Designing a minibinder against a Macrococcus phage protein

The target, a phage protein from Macrococcus or possibly one domain of it, has the sequence: MTKITELTIGKVVEMNEAGEKVVVNPGKVIKGKGSFFFTRKADKKYATTDKEGNEIDGVSAIFNDLTMYNDLGLIKFWDCAAANHPSIDVSEDEITAEIQRIADEVGTAPLFAGALEVFTQGFYKDKVENQDYMMQLGVNKEKDPVKKEELEGHLQMVKELRNRVASL

The starting binder, 77 residues long, is: PSDEEKLAILREMQARLQRNSKRINARIKKMKAAPDADSEEGKEQLKVYKMAAAQAQLLNDGLSSLIEKQEEIIAAQ

Folding the sequences together gives this model.
Amino acid sequence: MTKITELTIGKVVEMNEAGEKVVVNPGKVIKGKGSFFFTRKADKKYATTDKEGNEIDGVSAIFNDLTMYNDLGLIKFWDCAAANHPSIDVSEDEITAEIQRIADEVGTAPLFAGALEVFTQGFYKDKVENQDYMMQLGVNKEKDPVKKEELEGHLQMVKELRNRVASL
Amino acid sequence: PSDEEKLAILREMQARLQRNSKRINARIKKMKAAPDADSEEGKEQLKVYKMAAAQAQLLNDGLSSLIEKQEEIIAAQ
């Protein structure tokens, strides 16, 4: 399966009088890459607070959307990826239009595969792995059997929910 | 599964997640009120539970979005 890790925004191809395809606008290339610029925009625009007042950083919020195959996560991801390209001016609407065009042609699966690869194989790899590791370490260190069982149950439920969503 | 079966699965998953989130948040409240809440061990235990609560909230928000989309698909038929 092809993994989409870059977008070309605003490319225009037209037919000339001879019936040949001519590129009249080459578009703007946005590479899917984790960075401090990605993180800054994600935290400024997409960080959230849960109902109990706990802060959830923007990078984690986007990653969760992607693992749940929520299409809005694709828009957020590419909006933040555009921050890596300060000389390129693309709007969220232009990003949405290009994602829609790709989804209509080949579906959203290659888009999710590409975005998830950026999180698991690059700048954010340690962040993603460290959260699971820190929770598992906390479970392993917990001496109270009631608390240990609660945390183990939570981790198992999260695994089951993610697997079940992926199979829908 | 059918569109209706998918919706039922998503709703069941959300109900299960919400029960788990309730349990975790109730524990956080008890841990914050405990005499050892400010100890090094108490702070570390609370951090792990807060991470679990945040994860549960993210999953719940994701499920709500998926449920809304699935409801729109069914309503469009």

Two binder helices lie against a mostly helical site. One stretch of the target runs from Lys147 to Leu168 and mixes charged and hydrophobic side chains; another runs from Asp50 to Leu72 and includes several acidic ones. All structures here are computed, and each mutation's effect is inferred from those models, with nothing measured. Every variant is built on and compared with the best design so far, called the reference. Mutated positions always belong to the binder.

1. What does valine in place of Arg16 do? This first-helix arginine rests against target Met157 and forms a salt bridge with target Glu160. The variant is predicted to bind about as tightly as the starting design, which remains the reference. Valine keeps the methionine contact without the bridge, suggesting that the charge pair adds little.

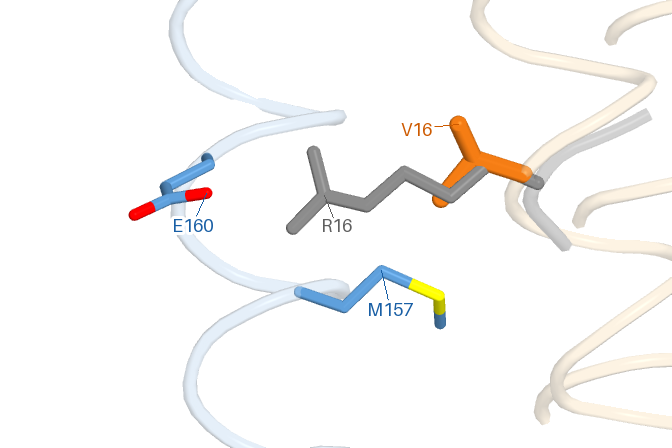
Valine in place of Arg16 near target Met157 and Glu160, with the old side chain gray, the new one orange and target residues blue. Dashes in these pictures mark polar contacts in a single prediction; the description keeps to bonds found in a majority of the models.

2. How about leucine in place of Met13, which lies against target Leu161 and Arg164? Expected affinity hardly moves, and the mutation is set aside. Leucine touches only Arg164, while binder Leu63 picks up Leu161, perhaps compensating.

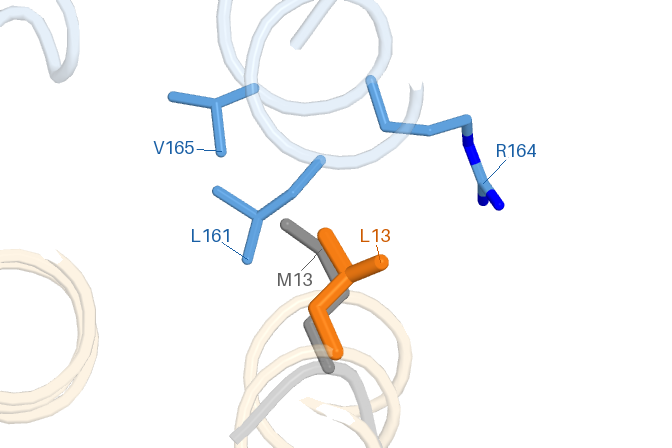
Leucine in place of Met13, with target Leu161, Arg164 and Val165.

3. What happens with phenylalanine in place of Arg23, valine in place of Ala52 and lysine in place of Leu59? On the target, Arg23 touches Glu150, Ala52 touches His154, and Leu59 meets Met68 and Val158. This variant is expected to be a weaker binder and is dropped. Phe23 keeps its partner, Val52 adds target Met135 and Leu151, and Lys59 hydrogen-bonds to target Asn64 and Thr67, but binder Asn20 and Gln55 lose their bonds to His154. Crowding near the histidine or a charge among hydrophobic residues could be responsible; the mutations cannot be separated.

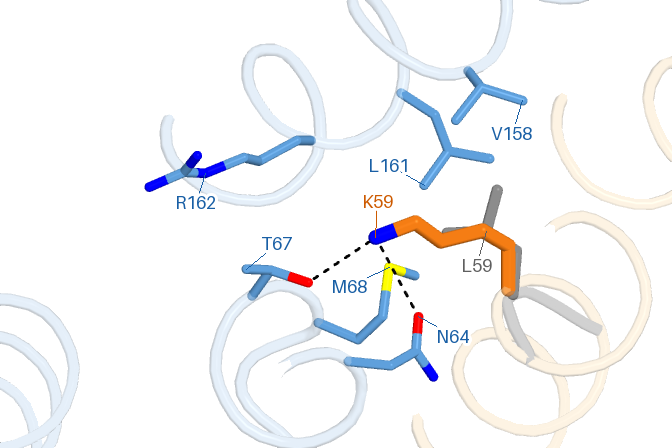
Lysine in place of Leu59, with target Asn64, Thr67, Met68 and Val158.

4. Does methionine in place of Arg16, the partner of target Met157 and Glu160, make a difference? It is computed to be about neutral and is not kept. The new side chain merely grazes Met157, so even close packing seems optional here.

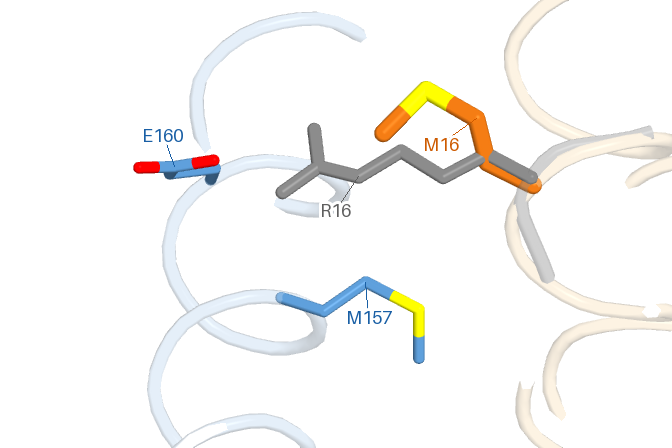
Methionine in place of Arg16, with target Met157 and Glu160.

5. What follows from asparagine in place of Ile9, which contacts target Arg164 and Leu168? Predicted binding is essentially unchanged, and the reference stands. Asparagine only brushes Arg164, suggesting that this hydrophobic contact at the edge of the site carries little weight.

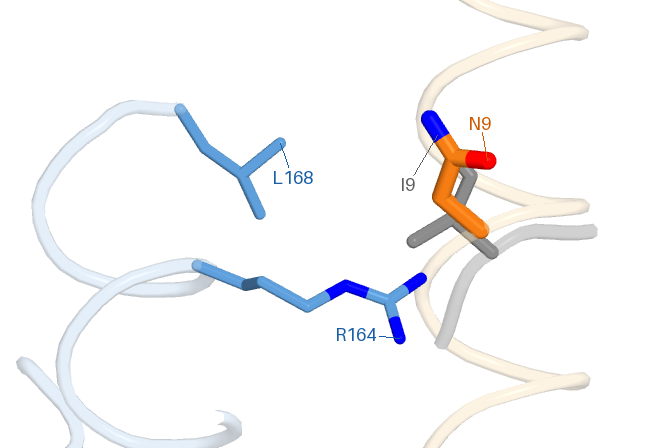
Asparagine in place of Ile9, with target Arg164 and Leu168.

6. What if the charge beside target Met157 and Glu160 is reversed, with glutamate in place of Arg16? No real change in affinity is expected, so arginine stays. Glutamate still touches Met157, and its flexible side chain can probably keep its charge away from Glu160.

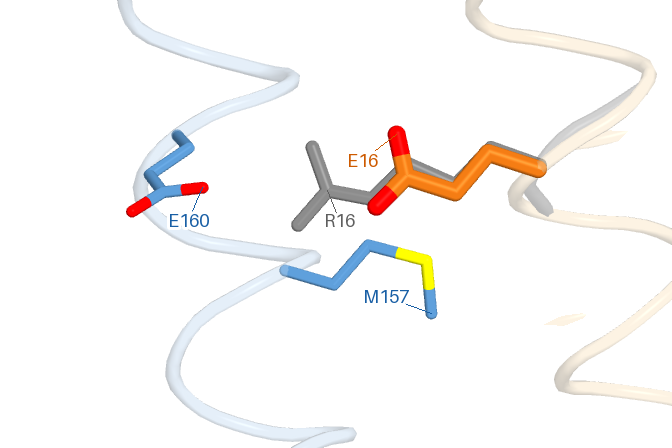
Glutamate in place of Arg16, with target Met157 and Glu160.

7. How does the binder fare with tryptophan in place of Arg16, leucine in place of Val48 and tyrosine in place of Ala53? On the target, Arg16 meets Met157 and Glu160, Val48 meets Gly138 and Leu151, and Ala53 skims Asp50 and Asn54. The trio is predicted to bind much as the reference does and is left behind. Trp16 additionally reaches target Leu161, Leu48 adds Met135, and Tyr53 lies against Asp50 and Glu52. The extra contact brings no net gain, though opposing effects may cancel.

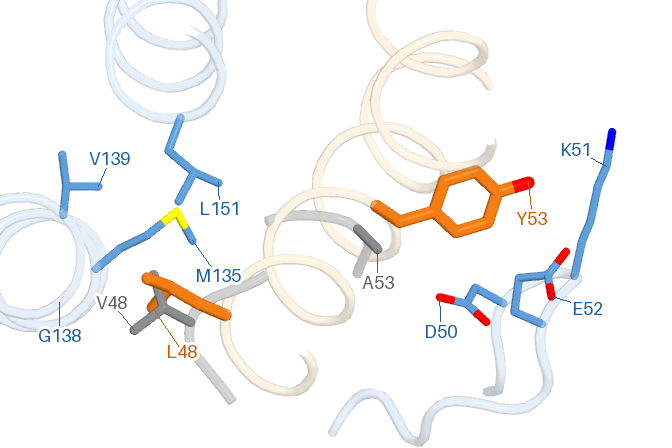
Leucine in place of Val48 and tyrosine in place of Ala53, with target Asp50, Glu52, Met135, Gly138 and Leu151.

8. What comes of histidine in place of Asn20, tyrosine in place of Ile24 and methionine in place of Gln55? All the original residues contact target His154, the asparagine and glutamine through hydrogen bonds. The combination is expected to reduce affinity and is discarded. His20 keeps only target Met157, Tyr24 rests against Leu151 and His154, and Met55 makes only glancing contacts. Losing the side-chain bonds to His154 is a plausible cause, though no single mutation can be blamed.

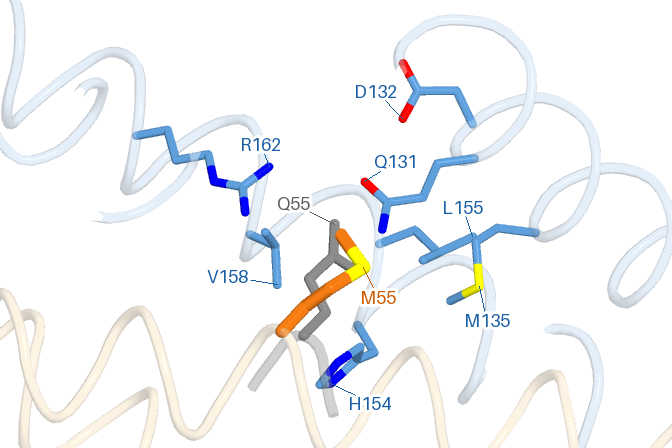
Methionine in place of Gln55, with target Asp132, Met135, His154 and Val158.

9. What about histidine in place of Asn25, histidine in place of Leu58 and tyrosine in place of Ser65? On the target, Asn25 touches Glu52, Leu58 lies against Ile56, Ala61 and Asn64, and Ser65 just reaches Asn70. This variant is predicted to bind more tightly and becomes the reference. His25 makes little contact, but His58 hydrogen-bonds to target Asp65 and the Ala61 backbone. Tyr65 spreads across target Asn70, Asp71 and Leu72, bonding to Asp71. Rings that both pack and donate hydrogen bonds probably suit this acidic surface, although the gain belongs to the set.

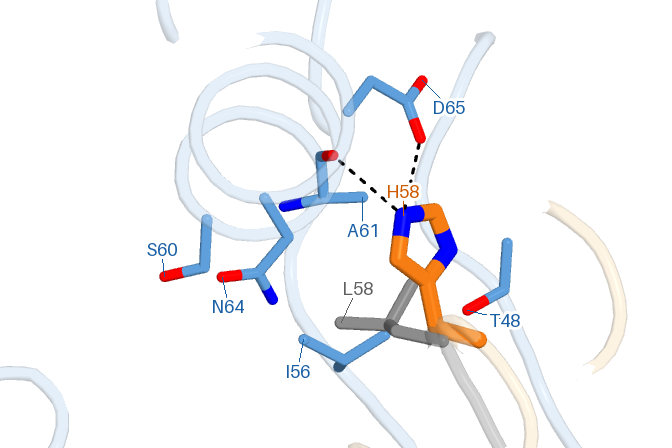
Histidine in place of Leu58, with target Ile56, Ala61, Asn64 and Asp65.

10. Does asparagine in place of Gln45, which now hydrogen-bonds to target Glu142, change anything? The computed effect is negligible, and glutamine is retained. The shorter amide makes no lasting target contact, so that bond appears dispensable.

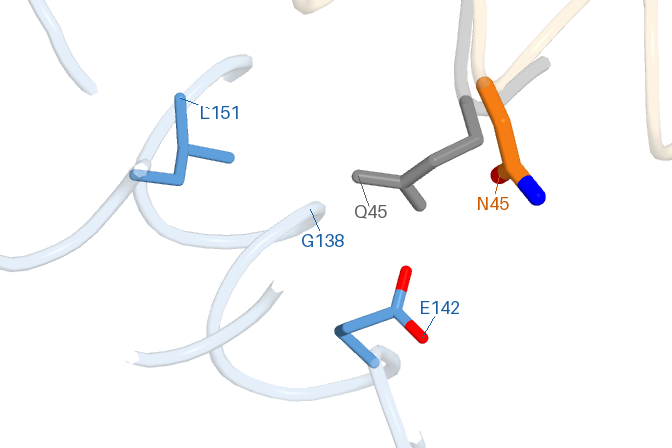
Asparagine in place of Gln45, with target Gly138, Glu142 and Leu151.

11. What is the effect of aspartate in place of Gln55? In this reference the glutamine hydrogen-bonds to target Asp132 and His154 and touches Val158. The mutation is computed to be unfavorable and is rejected. Aspartate keeps the His154 bond and gains a salt bridge with target Arg162, but loses Asp132. It cannot donate a hydrogen bond as glutamine does, and its charge may be unwelcome near another acid.

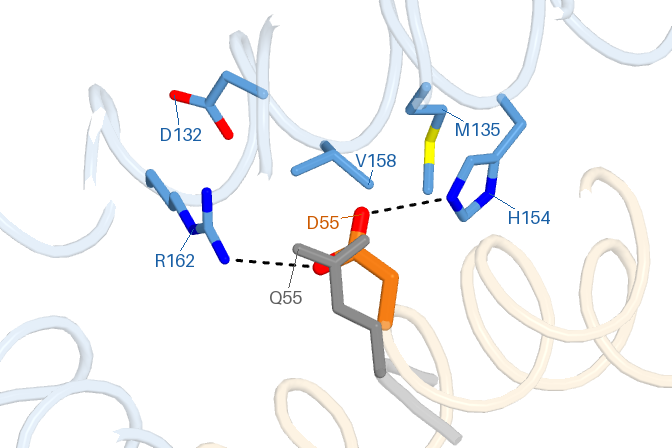
Aspartate in place of Gln55, with target Asp132, His154, Val158 and Arg162.

12. How does leucine in place of Met13 behave in the present reference, where methionine touches target Leu161, Arg164 and Val165? This time it is expected to enhance affinity, and it is carried forward. Leucine keeps Leu161 and Arg164 and gives up Val165, so the contacts do not explain the gain. The contrast with variant 2 suggests that its effect depends on the rest of the binder.

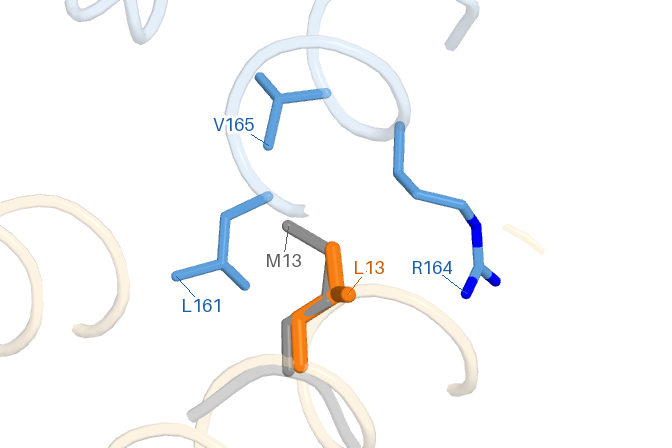
Leucine in place of Met13, with target Leu161, Arg164 and Val165.

13. What does tyrosine in place of His58 bring? The histidine sits against target Ile56, Ala61 and Asn64, bonding to Asp65 and the Ala61 backbone. The variant is predicted to bind more weakly, so histidine stays. Tyrosine preserves all these interactions, leaving no clear explanation; its longer side chain may fit less comfortably.

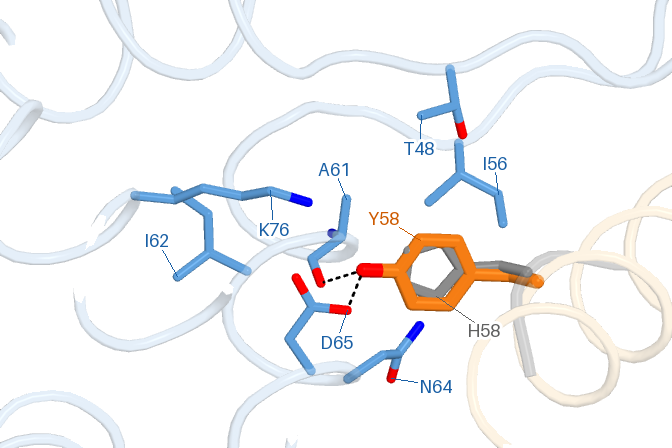
Tyrosine in place of His58, with target Ile56, Ala61, Asn64 and Asp65.

14. And phenylalanine in place of Tyr65, which covers target Asn70, Asp71 and Leu72 and hydrogen-bonds to Asp71? The result is expected to be a far weaker binder and is dropped. The ring still meets Asn70 and Asp71, but the hydrogen bond and the Leu72 contact disappear. Since only a hydroxyl is removed, that group probably anchors the ring.

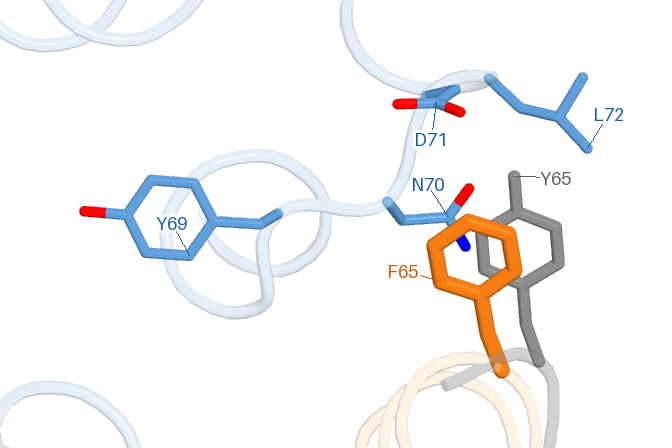
Phenylalanine in place of Tyr65, with target Asn70, Asp71 and Leu72.

15. What happens with asparagine in place of Gly62, which scarcely reaches target Asn70? The mutation is computed to be favorable and joins the reference. Asparagine hydrogen-bonds to target Asp65 and Asn70 and rests against Met68. It likely fills a gap between binder His58 and Tyr65 with a group suited to these polar neighbors.

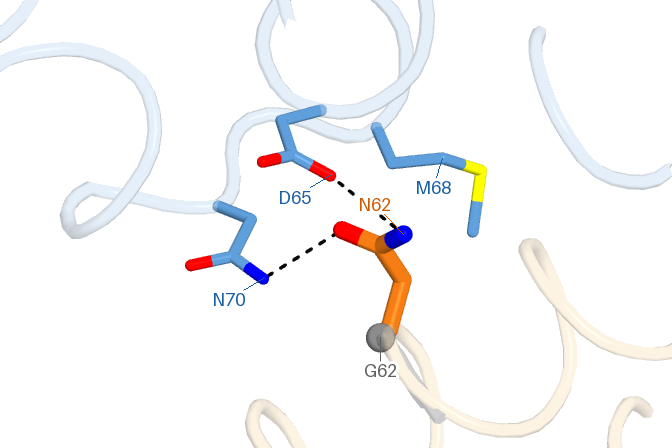
Asparagine in place of Gly62, with target Asp65, Met68 and Asn70.

16. What does histidine in place of Asn20 do alone? The asparagine hydrogen-bonds to target His154 and touches Met157. Predicted affinity stays about level, and the reference is unchanged. Histidine preserves both interactions here, unlike in variant 8, hinting that it need not have caused that earlier loss.

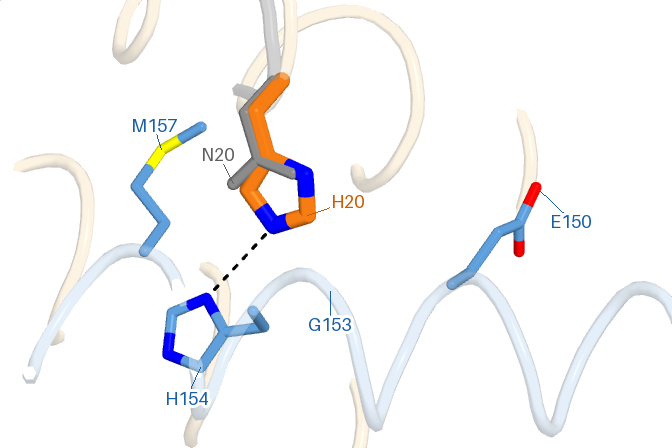
Histidine in place of Asn20, with target His154 and Met157.

17. Does arginine in place of Ile9, now touching only target Leu168, matter? The variant is expected to bind about equally well and is not adopted. Arginine also lies against Leu168, consistent with a tolerant edge position.

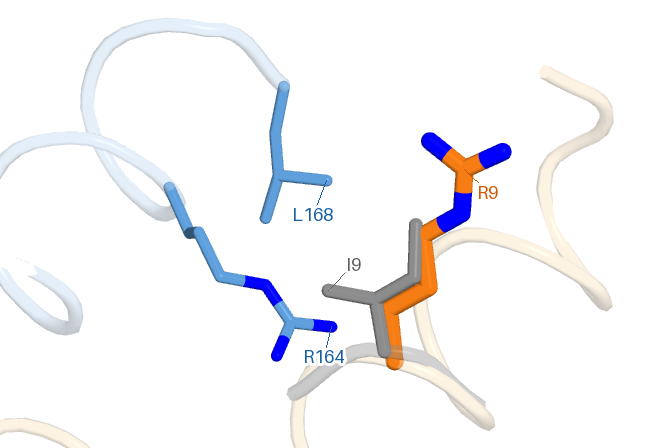
Arginine in place of Ile9, with target Arg164 and Leu168.

The best design is variant 15, which carries Leu13, His25, His58, Asn62 and Tyr65. It has a confidently modelled interface and is predicted to bind far more tightly than the starting design. Its sequence is: PSDEEKLAILRELQARLQRNSKRIHARIKKMKAAPDADSEEGKEQLKVYKMAAAQAQHLNDNLSYLIEKQEEIIAAQ

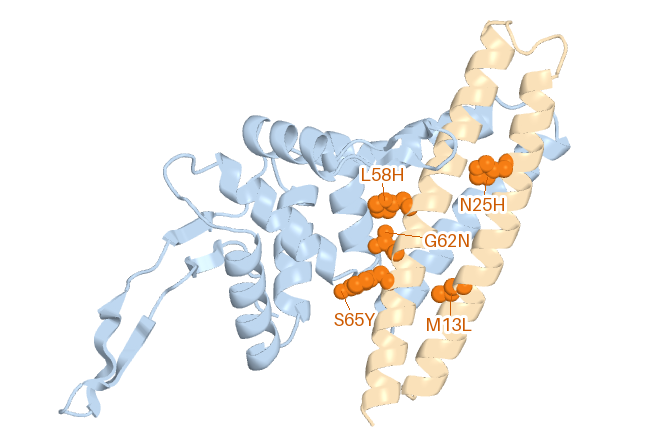
The final complex, with the target pale blue, the binder pale orange and side chains that differ from the start as orange spheres.

What does this target want from a binder? The predictions favor hydrogen-bond donors along the second helix, facing the target's acidic residues. The clearest case is tyrosine at binder position 65, with its hydroxyl directed at target Asp71. Histidine at 58 and asparagine at 62 serve target Asp65 and its neighbors, while glutamine at 55 links target Asp132 and His154. Binder position 20 also bonds to His154 and accepts asparagine or histidine.

Alongside these, the models favor leucine at 13 against target Leu161, at least with the later mutations present. Leu59 keeps a hydrophobic contact with target Met68 and Val158, though it is never tested alone. Binder positions 9, 16 and 45 tolerate the substitutions tried, and His25 has no demonstrated role. The predictions argue against removing the Tyr65 hydroxyl, enlarging His58 to tyrosine, placing an acid at 55, or combining mutations that break the side-chain bonds to target His154.